# Tuning a helical minibinder against a single-stranded DNA-binding protein

The target is a single-stranded DNA-binding protein from Bacillales, possibly just one domain of it.

Target sequence: MRFERILSHRCTIILTGQKIGETEYGKPIYGELPIENVPCRADQIRRKASVDQYGVDFIIENILFVGPDQQIPSDAKIKHIQDLQGNVVLEGVYSPQNVKPVYSKVRLHHYEITLQKESDSDGKKES

Starting binder: NEEEEREIRELMREFKELFEEAIRKNTSEESREEIEEIFEEVLEIYEGTGDPEEFIRFLRTMINILREILNQ

Backbone model:
Amino acid sequence: MRFERILSHRCTIILTGQKIGETEYGKPIYGELPIENVPCRADQIRRKASVDQYGVDFIIENILFVGPDQQIPSDAKIKHIQDLQGNVVLEGVYSPQNVKPVYSKVRLHHYEITLQKESDSDGKKES
Amino acid sequence: NEEEEREIRELMREFKELFEEAIRKNTSEESREEIEEIFEEVLEIYEGTGDPEEFIRFLRTMINILREILNQ
Repeated sequence: MRFERILSHRCTIILTGQKIGETEYGKPIYGELPIENVPCRADQIRRKASVDQYGVDFIIENILFVGPDQQIPSDAKIKHIQDLQGNVVLEGVYSPQNVKPVYSKVRLHHYEITLQKESDSDGKKES
Repeated sequence: NEEEEREIRELMREFKELFEEAIRKNTSEESREEIEEIFEEVLEIYEGTGDPEEFIRFLRTMINILREILNQ
């Protein structure tokens, strides 16, 4: 709980495939379920990419940190990544590309989530 | 490796400087406790992680939090 205290951002996590109701015959209806105001920290972190001939290329990854009790399924969506004043930290809708558990000596400490922007996966229309 | 070790040393120096400045500028018990928690989290991950890149990412994030505290 103490680590979540220093998480200075908030986001909305959209869970997919959740039971949201039933038909009149009792058949389940599945859909999306938002979890709002999730404590998190989003930062852009420069990473060394593979080189081709002579140089080192860098890419910028969007990394989301969340507490150990926050589940992020691989098919979730993440949006409204904001600071505590409501200012946008990362615009758009993201998918978790990688969810990495980070351990201390004795316990799961947090998750580190590499974010992929959905408009970037559709951004081919600009090229 | 040696590049990662150098990066960690540089980031730890920056972290310590920011931590000390944050403590000096924030005298309330509540603010000081928050800043000290950041330091404890860095130590906990440093002692527990076997992955230098993981620590570097965590340390950069903690540095960014301290910078935001100092800008408030």

Every structure and binding effect here is a computer prediction, not a measurement.

## Helix 2 and the loop after it

The first candidate puts T49I into the starting binder, our initial template. T49 sits in a loop and only grazes target Y103. Variant T49I behaves as a compromised binder in the prediction, so it is dropped. The isoleucine brushes target Y103 and K105, and such faint contacts don't explain the loss.

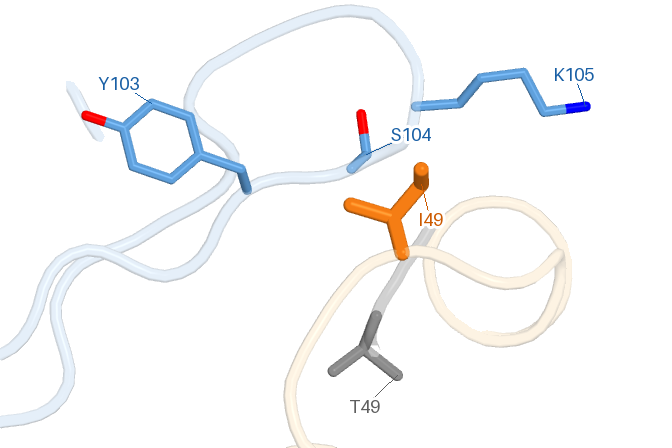
T49I, with the old side chain in gray, the new one in orange, and target Y103, S104 and K105 in blue. These views use one predicted model apiece and draw its polar contacts as dashes; the discussion ignores those that don't recur across predictions.

Next is E44W in helix 2. The glutamate hydrogen-bonds to target S104, rests against S104 and H109, and forms a salt bridge with R107. My guess from the modelling is that E44W greatly weakens binding. Tryptophan lies against target S104 and K105 but makes neither polar interaction. Binder E37 also loses target R2 and I6, and binder E41 loses F3, so the cost probably combines a missing charge with bulk that unseats the helix.

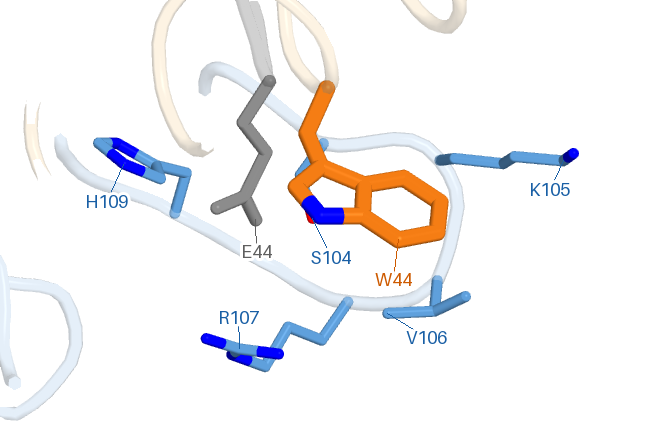
E44W beside target S104, K105, R107 and H109.

I38V trims a helix 2 side chain that leans on target I6. The short version for I38V: better predicted binding, and it becomes the template. Valine still meets target I6. The smaller group may fit more comfortably, though the contacts show no clear cause.

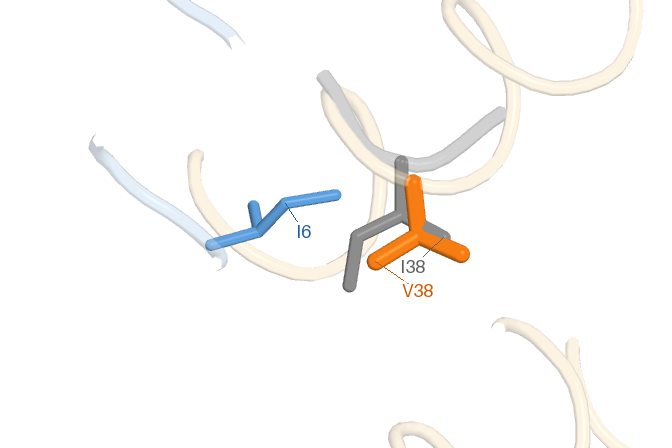
I38V next to target I6.

E34T and E37L come together on helix 2, where E34 skims target I6 and E37 sits against it. The predicted affinity of the double variant, set against the template, comes out ahead, and both mutations carry forward. T34 now packs against target I6, while L37 covers R5 and I6. Uncharged side chains probably suit an isoleucine neighbor better than two carboxylates do, but I can't divide the credit.

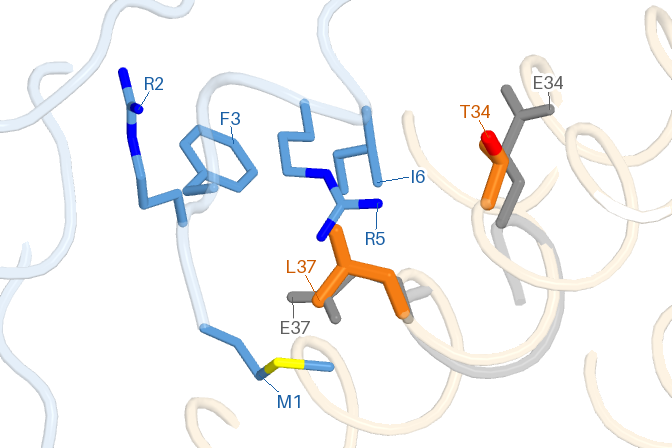
E34T and E37L with target R2, F3, R5 and I6.

I45H changes the binder's I45, a helix 2 residue resting on target H109. This variant behaves as a severely compromised binder in the model, so isoleucine stays. The histidine contacts target V102 instead, while binder T34 loses I6 and binder E44 loses H109. A polar ring seems a poor substitute for aliphatic packing here.

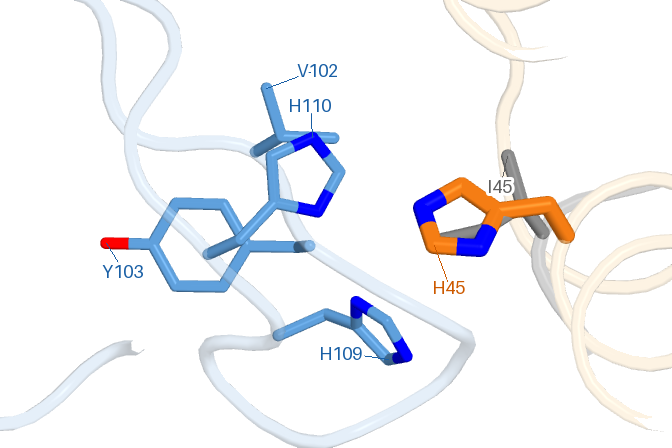
Binder mutation I45H among target V102, Y103, H109 and H110.

## Helix 3 opposite the target's strands

T61A shortens a helix 3 residue that touches target R41 and F65. My guess, going by the prediction, is that T61A strengthens binding, and it joins the template. Alanine keeps the contact with target F65, and binder F58 now reaches that ring too. A smaller residue may let the helix settle and bring the two phenylalanines together.

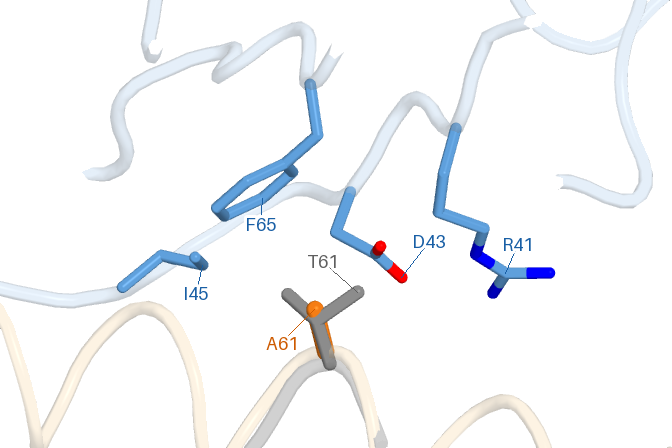
T61A facing target R41, D43, I45 and F65.

A61S then adds a hydroxyl to that alanine beside target F65. The short version for A61S: likely no change in computed binding, so the template keeps alanine. Serine holds on to target F65 and hydrogen-bonds to D43. That bond may only repay the cost of taking water off the hydroxyl. Across threonine, alanine and serine, small size appears to matter more than polarity.

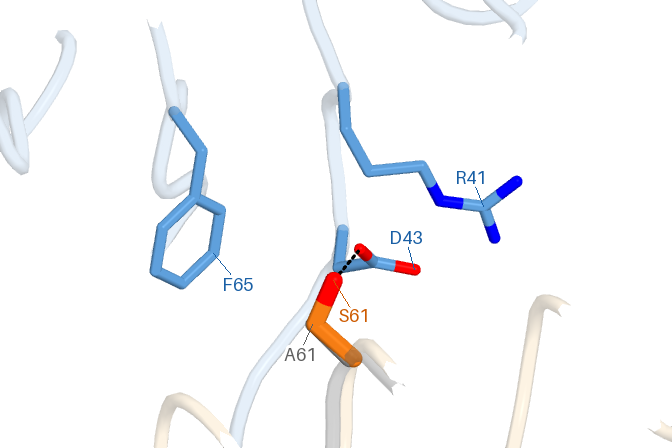
A61S with target R41, D43 and F65.

## The end of helix 2 and its surroundings

The next candidate combines E44Y and G48L. Binder E44 has its contacts with target S104, R107 and H109, while G48 lies just within reach of Y103, S104 and K105. The pair's modelled affinity comes out far behind the template's, and neither is kept. Tyrosine preserves the target S104 hydrogen bond and the packing but gives up the R107 salt bridge, and leucine presses on S104 and K105. Binder E41 also loses target I6, and binder F58 loses H109. Lost charge and crowding could both contribute.

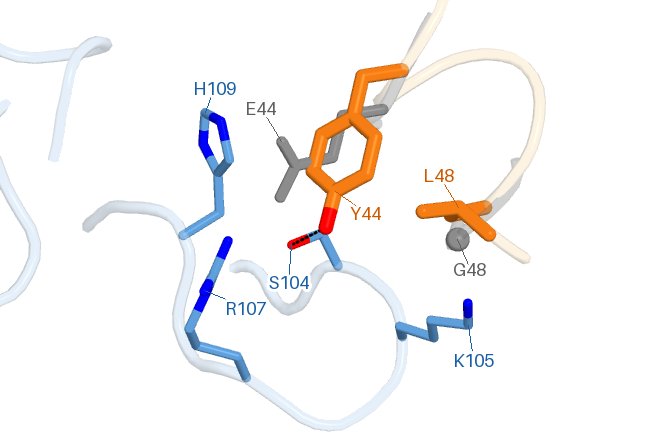
E44Y and G48L near target S104, K105, R107 and H109.

T49I returns, now with G50D. Neither loop position has a lasting target contact in the current template. The variant is predicted to behave as a binder equivalent to the template, and is not adopted. The new residues make no stable contact either, and binder E44 slips off target H109. Since both the template and the accompanying mutation differ from the earlier T49I candidate, I can't say that G50D compensates for it.

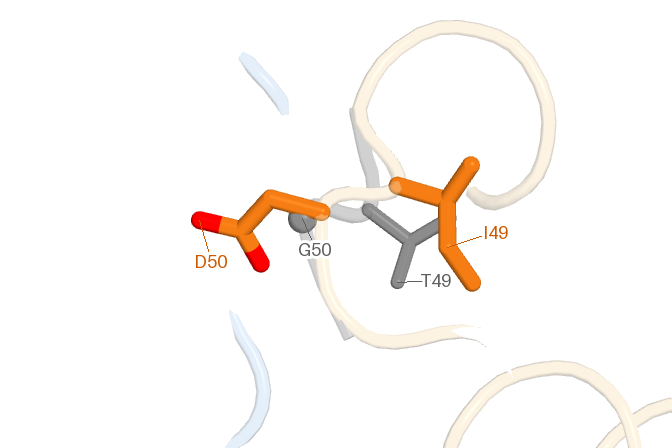
T49I and G50D, with no target residue near enough to draw.

I45A cuts back the binder isoleucine that lies against target H109. My reading of the prediction is that I45A weakens binding, so it is discarded. Alanine has no consistent contact with the target, and added packing between binder E54 and target K100 doesn't make up for that. Together with the histidine result, this suggests the position needs both reach and nonpolar character.

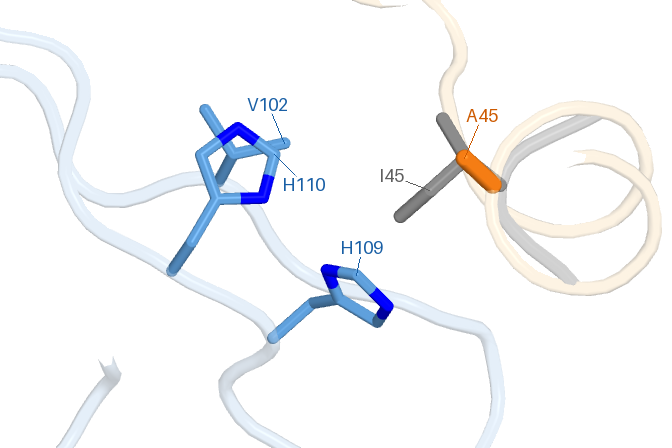
Binder mutation I45A with target V102, H109 and H110.

G48E gives a side chain to the glycine that skirts target Y103, S104 and K105. The short version for G48E: worse expected binding, and glycine stays. Glutamate meets target S104 and K105 without forming a salt bridge, and binder E44 loses its packing against H109. There may be too little room for a long side chain, which would also fit the candidate containing G48L.

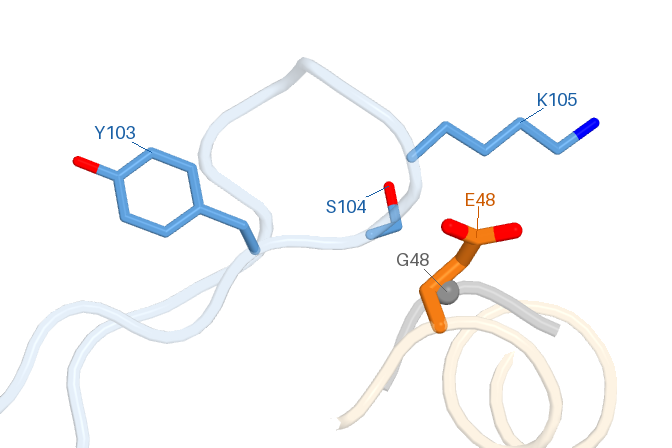
G48E alongside target Y103, S104 and K105.

## Along both helices

E47G in helix 2 is paired with R60K in helix 3. E47 has only glancing contact with target K105, as R60 does with target I45. The variant's computed affinity comes out even with the template's, so neither is taken up. G47 remains marginal, K60 hydrogen-bonds to the backbone of target R46, and binder I45 picks up target S104. Both mutated sites look peripheral, and the extra contacts bring no evident net benefit.

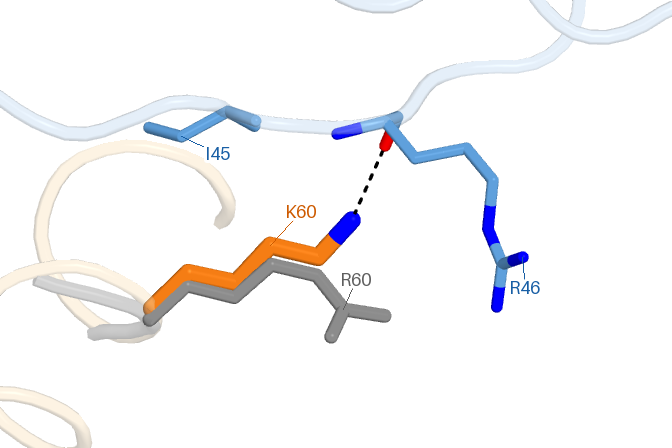
R60K near target I45 and R46.

E44D and E68D shorten two acids. E44 engages target S104, R107 and H109, and E68, in helix 3, pairs with target R41. In the model, this variant behaves as a binder on a par with the template, which stays as it is. D68 keeps its salt bridge, while D44 trades the old contacts for a salt bridge to target R2. Compared with the aromatic replacements, this hints that a compact acid at position 44 matters more than which arginine it finds.

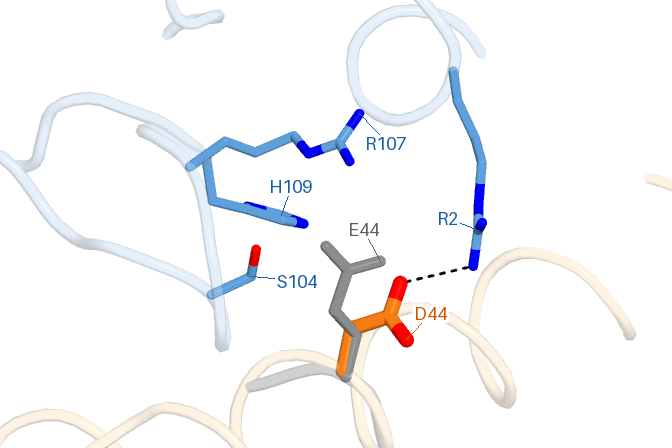
E44D with target R2, S104, R107 and H109.

L37I moves the branch point of the helix 2 leucine, which by now touches target R2, R5 and I6. My guess is that L37I leaves predicted binding unchanged, and leucine is retained. Isoleucine covers the same residues. Elsewhere, binder E41 exchanges its packing against target I6 for a hydrogen bond to the F3 backbone, and binder A61 reaches target D43. Either aliphatic shape seems to serve.

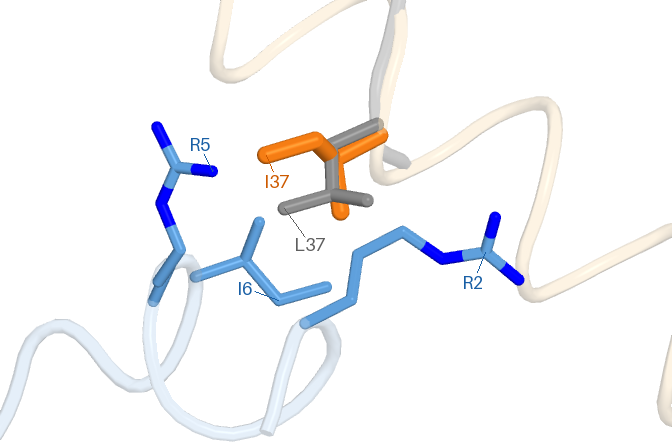
L37I against target R2, R5 and I6.

R57I replaces a helix 3 arginine that lies along target I45 and E112 and forms a salt bridge with E112, although it is also near the positive charge of target K100. The short version for R57I: binding is predicted to be worse, so arginine remains. Isoleucine packs against target I45 and F65, binder E53 gains a salt bridge to target R47, and binder E54 packs against K100. The lost E112 pairing apparently outweighs those gains and the relief of repulsion.

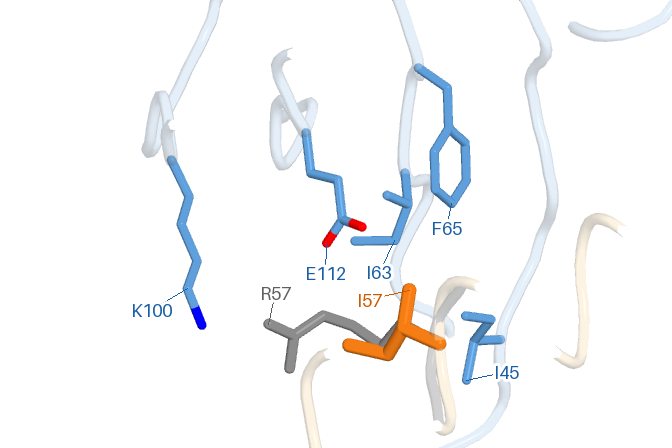
R57I among target I45, I63, F65, K100 and E112.

E41Y alters a helix 2 glutamate that touches target F3, I6 and H109 and hydrogen-bonds to H109. The variant's expected affinity, set against the template, comes out even, and it is not carried forward. Tyrosine keeps those packing partners and hydrogen-bonds to the backbone of target R2 instead, while binder F58 loses H109. The gains and losses may simply cancel.

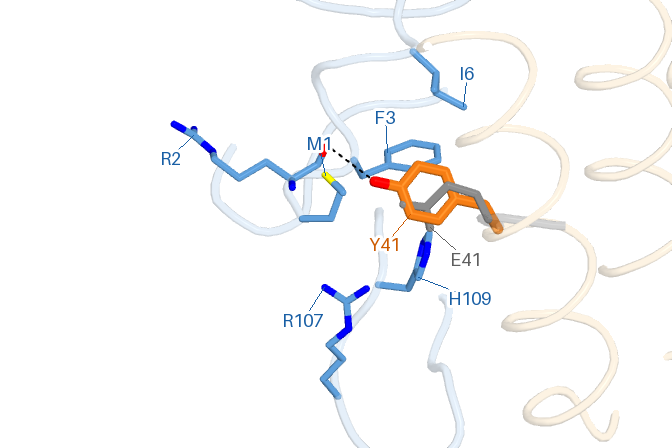
E41Y with target R2, F3, I6 and H109.

E33D shortens a helix 2 acid that formed a salt bridge with target R5 in the starting design but only grazes it in the template. Variant E33D is modelled as a binder equivalent to the template, so glutamate stays. Aspartate makes no persistent target contact, and there was probably little left to lose.

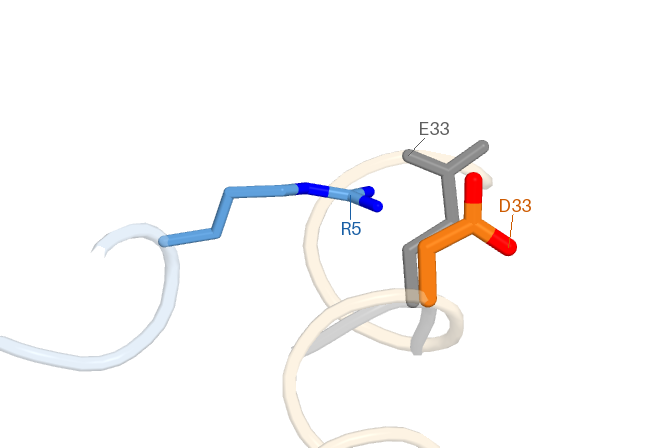
E33D near target R5.

## The interface as a whole

The best design carries E34T, E37L, I38V and T61A. It is predicted to bind far better than the starting binder, and its interface is modelled with confidence.

Final sequence: NEEEEREIRELMREFKELFEEAIRKNTSEESRETIELVFEEVLEIYEGTGDPEEFIRFLRAMINILREILNQ

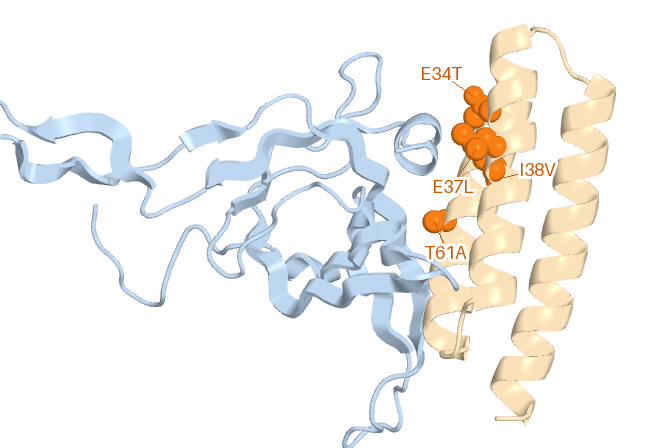
The final complex, with the target in pale blue, the binder in pale orange, and the side chains changed from the start as orange spheres.

On helix 2, the predictions favor modest, uncharged side chains around target I6: valine at binder position 38, and leucine or isoleucine at 37, with the gain from leucine seen only alongside T34. Position 41 accepts glutamate or tyrosine across target F3, I6 and H109. Position 44 does best as an acid that can reach a target arginine, 45 as an isoleucine against target H109, and 48 as glycine.

On helix 3, they favor alanine or serine at 61 beside target F65, and arginine at 57 paired with target E112. Binder F58 packs among target F3, F65, H109 and H110, with binder M62 against I6 and binder I65 against R41, though none of these binder positions was varied. Around them, binder D51 and E54 pair with target K100, binder N64 hydrogen-bonds to D43, and an acid at 68 pairs with R41.

The predictions argue against large aromatics at binder position 44, histidine or alanine at 45, long side chains at 48, and trading the charge at 57 for hydrophobic packing. The mutations tried at the fringe positions 33, 47, 49, 50 and 60 offer no predicted gain.